Researcher: How can a binder grip a surface that mixes exposed strand backbone, hydrophobic side chains and charges? The target is a nuclease from Alphaproteobacteria, possibly one domain of it: MMRGYVYILCNRKNGALYIGFTKSLYERVQEHKNKANPNSHTAQYDIDRLVYFETYDLIREALRREKQLKDWNRSWKIALIEKDNPEWQEITLDWRDLS

The starting minibinder is: QKINLSPEERERVLREAIRVLKEEEKKAKSEKARRAYRRLIRILENLERPGARSAFLVVLQRAKEEFPAPVLRRIKKHFYLLFRSIQ

Structure prediction before any mutation:
């Protein structure tokens, strides 16, 4: 069974937010940081700091959640981040630490 | 991905992780460390919520310098077993 991830990036505390879906969270965050698509909105505004993510056992649940979060107003997105990450610390994913 | 734990194995790892964190909380020398242990315990007690993995990493990363190195290694190992495991 393949997991899905819904994640939130920012460029700074209380800054621009980006909500995405991926099956490969570590690789996707690296793509954002390396500006693999230099013409994307996230690349143009340096939105590459992972501050929150959710894990789902079913891809369809992750896709539904991504759509839900994208429809939320900004204050609800911020509350979600700040519940467990009040200082908007960047979450560092380390392939070797997780293996 | 790594080999999935059986439900029984996962339950054993979860119980051991919580036991270790409670033991380390009692031995902790700083209130910052004790708060971090308590937060990790609460996250493990609600492991099914979608944001639990994100929360665990935030706490671990914020407080990693408060943990003795052997304890940090055990915490990371439990995190790996519980959160990377697929059913």

Modeller: It must pair with polar groups while covering oily ones. All structures and binding outcomes here are computed, not measured.

Researcher: What should I expect from a trial of binder proline 50 to isoleucine and isoleucine 86 to glutamine?

Modeller: Expect much weaker binding. The binder's loop residue Pro50 rests against target Glu54 and Tyr56, pairing backbones with Thr55, while Ile86 hardly reaches the target. The variant cannot be placed reliably; losing proline's rigidity may be why.

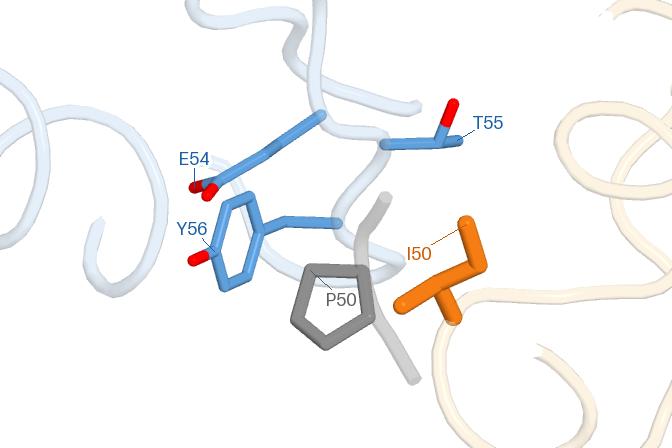
Proline 50 (gray) to isoleucine (orange), with target Glu54, Thr55 and Tyr56 (blue). Each close-up shows one of several predicted models, with close polar atoms joined by dashes; some don't hold up in repeat predictions, and the text doesn't count them.

Researcher: Glycine 51 to lysine, arginine 53 to isoleucine and glutamine 61 to glycine leave binding unchanged. True or false?

Modeller: False; predicted binding is far worse, with no dependable pose. Glycine cannot reproduce Gln61's hydrogen bonds to target backbone and may loosen helix 3, but blame cannot be assigned.

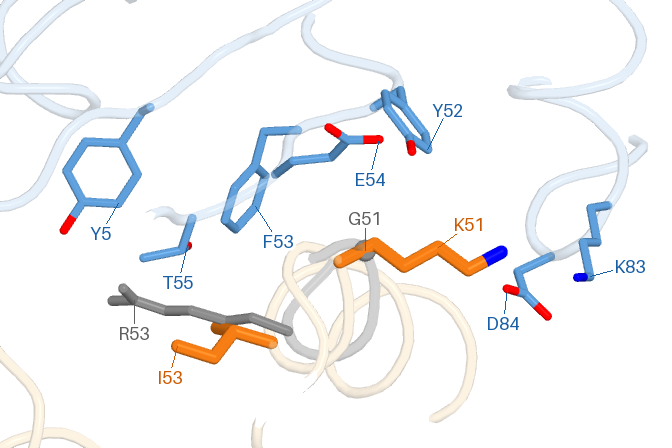
Arginine 53 to isoleucine and glycine 51 to lysine, near target Tyr52, Phe53 and Glu54.

Researcher: How does glutamine 61 to alanine with phenylalanine 83 to leucine rank?

Modeller: Level with the incumbent, still the starting design, in prediction. The binder shifts, losing Gln61's hydrogen bonds and Arg39's salt bridge to target Asp84. New packing, Ala61 on target Gln89 and Leu83 on target Trp95, may compensate.

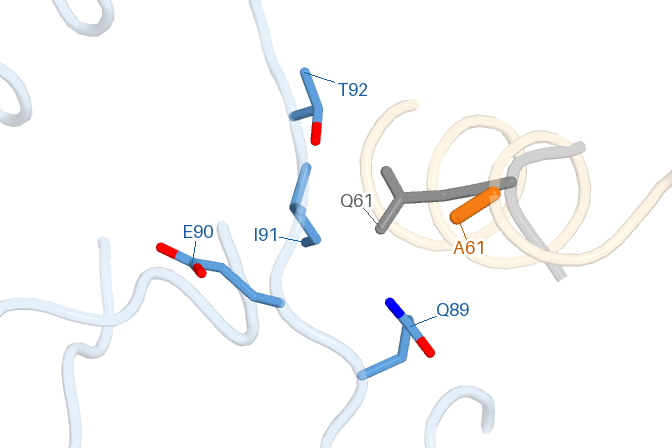
Glutamine 61 to alanine, near target Gln89, Glu90, Ile91 and Thr92.

Researcher: What would arginine 53 to leucine with phenylalanine 83 to tryptophan do?

Modeller: Expect stronger binding; this becomes the incumbent. Leu53 still covers target Phe53 without putting positive charge beside target Arg3. Position 83 trades a backbone hydrogen bond to Arg3 for packing against target Tyr5, Phe53 and Trp95. Less repulsion or the broader ring could help.

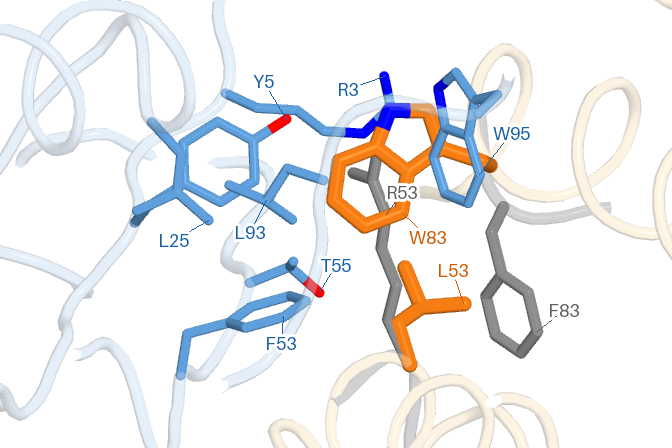
Arginine 53 to leucine and phenylalanine 83 to tryptophan, near target Arg3, Tyr5, Phe53 and Trp95.

Researcher: Arginine 39 to glutamate, alanine 55 to tyrosine and valine 58 to histidine together match the incumbent. True?

Modeller: False; modelled binding is far weaker. Glu39 turns attraction to target Asp84 into repulsion. The bulkier Tyr55 and His58 reach target Tyr52 and Val51, but the binder moves and Pro50 loses its backbone pairing.

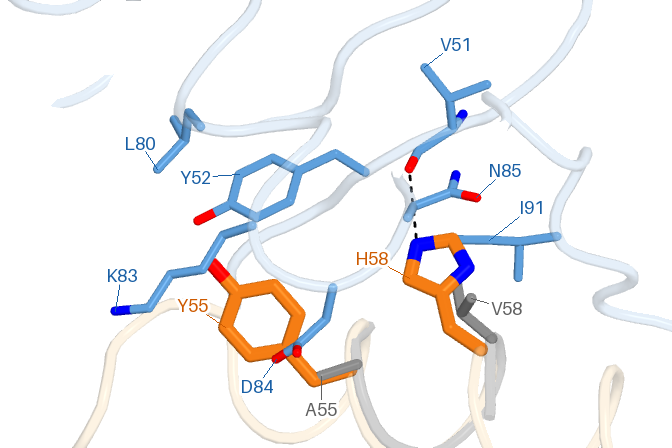
Valine 58 to histidine and alanine 55 to tyrosine, near target Val51, Tyr52 and Asp84.

Researcher: Where do valine 13 to isoleucine, alanine 36 to leucine and tyrosine 80 to phenylalanine together rank?

Modeller: Above the incumbent in predicted binding, so all carry forward. The ring at 80 moves from target Trp95 to Asp97, and Arg39 loses its salt bridge. Ile13 and Leu36 make no lasting target contact, so the contacts leave the gain unexplained.

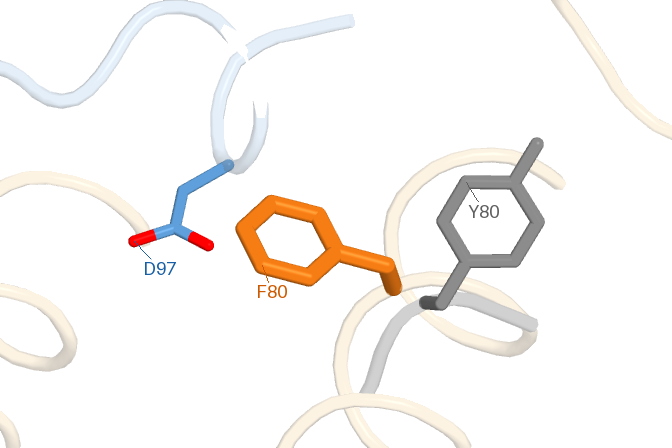
Tyrosine 80 to phenylalanine, near target Asp97.

Researcher: What follows from glycine 51 to arginine with tryptophan 83 to threonine?

Modeller: Expect weaker binding. Arg51 approaches the similarly charged target Lys83, and binder Arg49 loses its salt bridge to target Asp84. Thr83 makes a backbone hydrogen bond but lacks the large ring, which in the incumbent now lies against target Arg3 and Thr55.

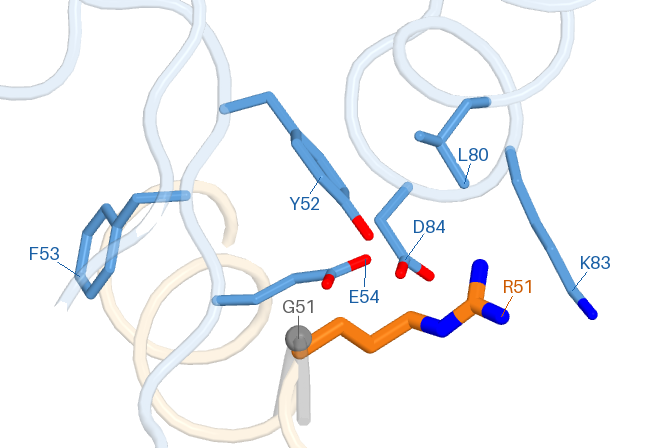
Glycine 51 to arginine, near target Tyr52 and Lys83.

Researcher: Proline 50 to serine with glutamine 87 to glutamate is neutral. True or false?

Modeller: False; computed binding is much worse. Ser50 hydrogen-bonds to target Tyr56, but the pose changes and backbone pairing with Thr55 disappears, as does Trp83's packing there. Glu87 only grazes the target, making the loop the likelier cause.

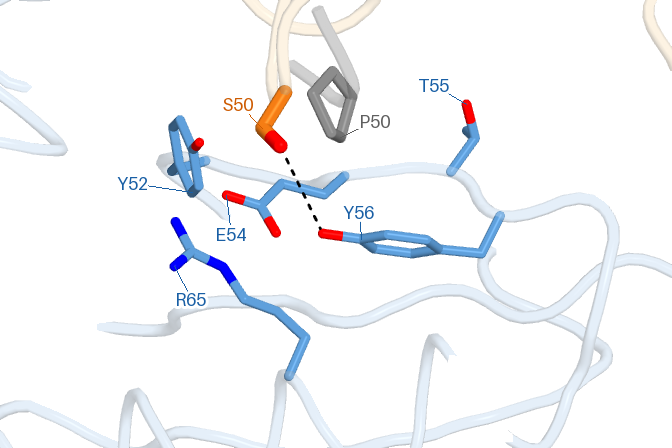
Proline 50 to serine, near target Glu54, Thr55 and Tyr56.

Researcher: How does arginine 62 to asparagine with glutamine 87 to phenylalanine rank?

Modeller: About level in prediction, so the incumbent stays. Asn62 keeps the hydrogen bond to target Gln89 but loses the packing. Phe87 gains contacts with target Thr55 and Arg3, perhaps offset by binder Arg84 nearing that positive Arg3.

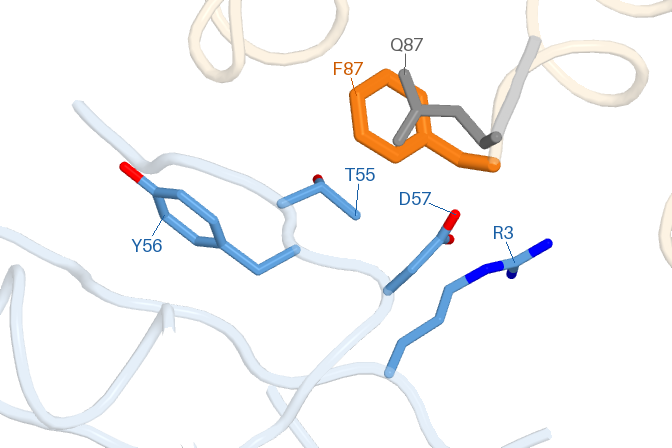
Glutamine 87 to phenylalanine, near target Arg3 and Thr55.

Researcher: What about proline 50 to asparagine, serine 54 to isoleucine and glutamine 87 to tyrosine?

Modeller: Expect far weaker binding, with no trustworthy pose. Besides the loss of proline, isoleucine lacks the hydroxyl with which Ser54 bonds to target Phe53's backbone. Either might undermine the grip on the strand.

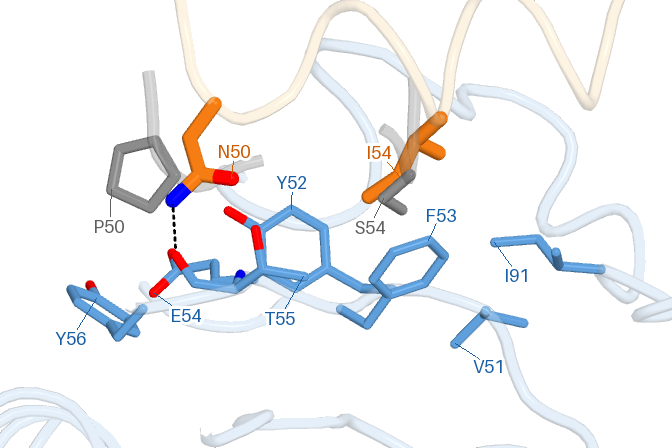
Serine 54 to isoleucine and proline 50 to asparagine, near target Phe53 and Thr55.

Researcher: Proline 50 to histidine with arginine 62 to asparagine equals the incumbent. True?

Modeller: False; it is predicted to bind worse. His50 retains the strand contacts and Asn62 the bond to target Gln89, but the binder shifts, drawing Trp83 from target Thr55 toward Phe53 and Trp95.

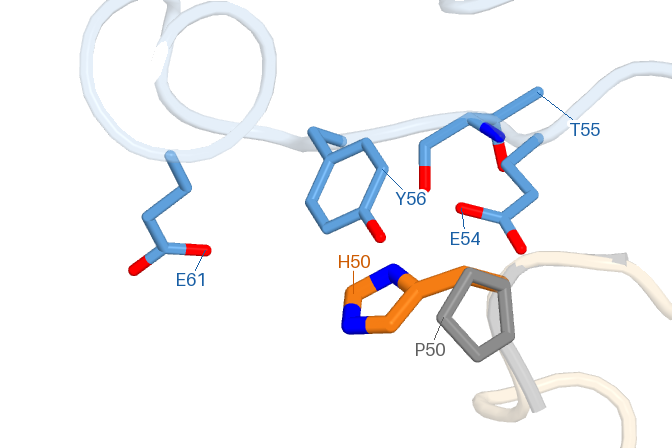
Proline 50 to histidine, near target Glu54, Thr55 and Tyr56.

Researcher: Where does proline 50 to asparagine with tryptophan 83 to tyrosine rank?

Modeller: Far below the incumbent, as modelled. Asn50 preserves backbone pairing, while Tyr83 exchanges target Arg3 and Thr55 for Leu93 and Trp95. Contacts alone hardly explain the drop; proline may matter for loop shape.

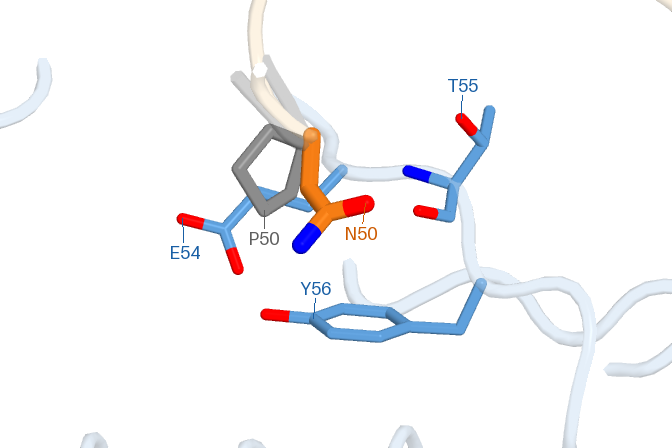
Proline 50 to asparagine, near target Glu54, Thr55 and Tyr56.

Researcher: What would arginine 35 to glutamate with leucine 60 to methionine do?

Modeller: Expect stronger binding; both join the incumbent. Neither position touches the target consistently, before or after. Binder Gln1 newly meets target Ser99, but the cause is unclear and may be indirect.

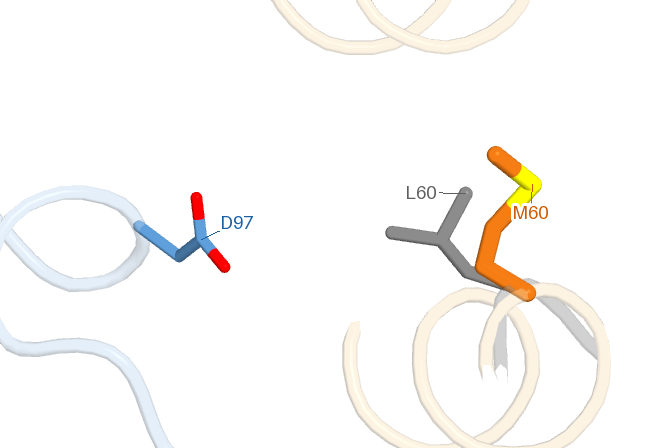
Leucine 60 to methionine, with target Asp97.

Researcher: Lysine 76 to glutamate with tryptophan 83 to valine changes little. True or false?

Modeller: False; predicted binding falls sharply, and placement is uncertain. Glutamate would repel target Asp97, Lys76's salt-bridge partner, and valine is probably too small to span target Arg3 and Thr55.

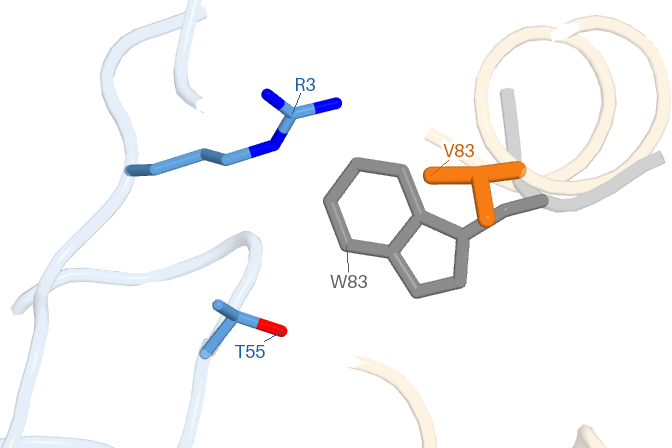
Tryptophan 83 to valine, with target Arg3 and Thr55.

Researcher: How do alanine 55 to tyrosine, valine 58 to histidine and arginine 62 to asparagine together rank?

Modeller: Far below the incumbent in prediction. Tyr55 and His58 add hydrogen bonds around target Leu80 and Asn85, and Asn62 still bonds to target Gln89, but positions 58 and 61 leave target Ile91. Polar contacts may be poor substitutes for that hydrophobic packing.

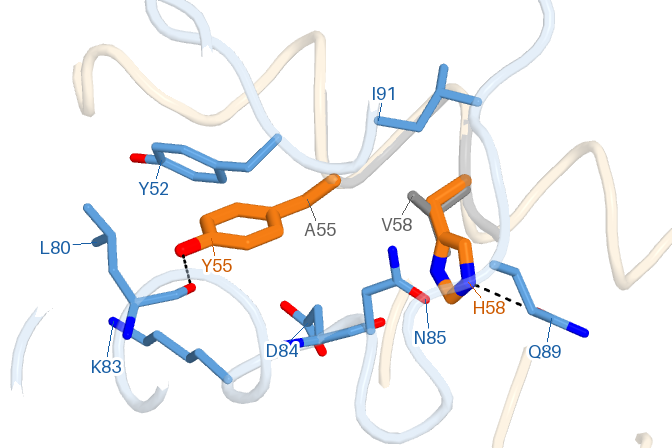
Valine 58 to histidine and alanine 55 to tyrosine, near target Leu80, Asn85 and Ile91.

Researcher: What about leucine 57 to phenylalanine, valine 58 to arginine and lysine 76 to glutamate?

Modeller: Expect much weaker binding; no credible pose emerges. Leu57 and Val58 both cover target Ile91, where larger residues may not fit, and the charge facing target Asp97 is again reversed.

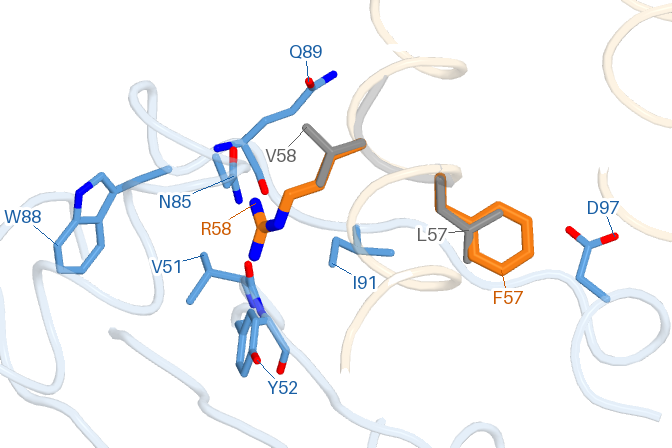
Leucine 57 to phenylalanine and valine 58 to arginine, with target Asn85 and Ile91.

Researcher: Alanine 55 to glycine with phenylalanine 80 to tyrosine matches the incumbent. True?

Modeller: True, predicted binding is about equal, and neither is kept. Gly55 largely loses touch with target Asp84, while Tyr80 hydrogen-bonds to target Asp97 and Arg39 forms a salt bridge with target Glu87. These may balance.

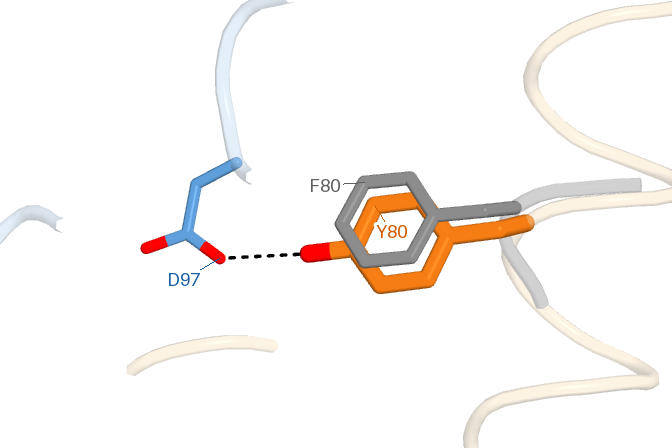
Phenylalanine 80 to tyrosine, near target Asp97.

Researcher: Which design is best overall?

Modeller: The incumbent, carrying Ile13, Glu35, Leu36, Leu53, Met60, Phe80 and Trp83. Its interface is confidently modelled, and it is predicted to bind far better than the start: QKINLSPEERERILREAIRVLKEEEKKAKSEKARELYRRLIRILENLERPGALSAFLVVMQRAKEEFPAPVLRRIKKHFFLLWRSIQ

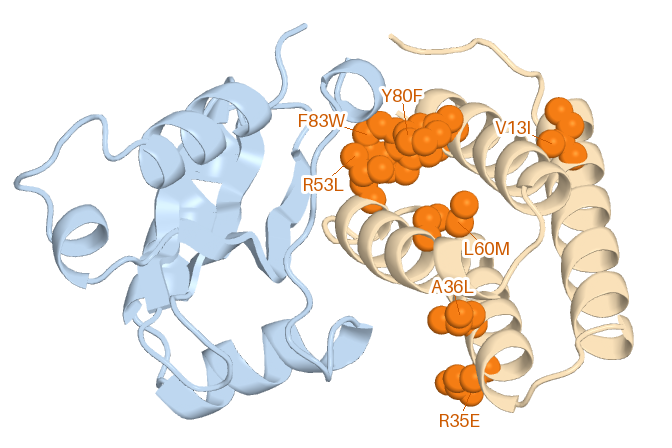
The final complex, target pale blue and binder pale orange, with replaced side chains as orange spheres.

Researcher: What does this target want from a binder?

Modeller: The predictions favor rigid Pro50 and small, polar Ser54 bonding to the target strand's backbone, with aliphatic Leu53, Leu57 and Val58 over target Phe53 and Ile91. They favor a small residue at 55, tryptophan at 83, and positive Arg49 and Lys76 facing target Asp84 and Asp97. Binder positions 61, 62 and 80 appear more tolerant.

They disfavor replacing Pro50, putting long positive side chains at 51, enlarging 55 and 58, or placing acids opposite those aspartates. Since replacements always come in groups, each single-position preference remains an inference.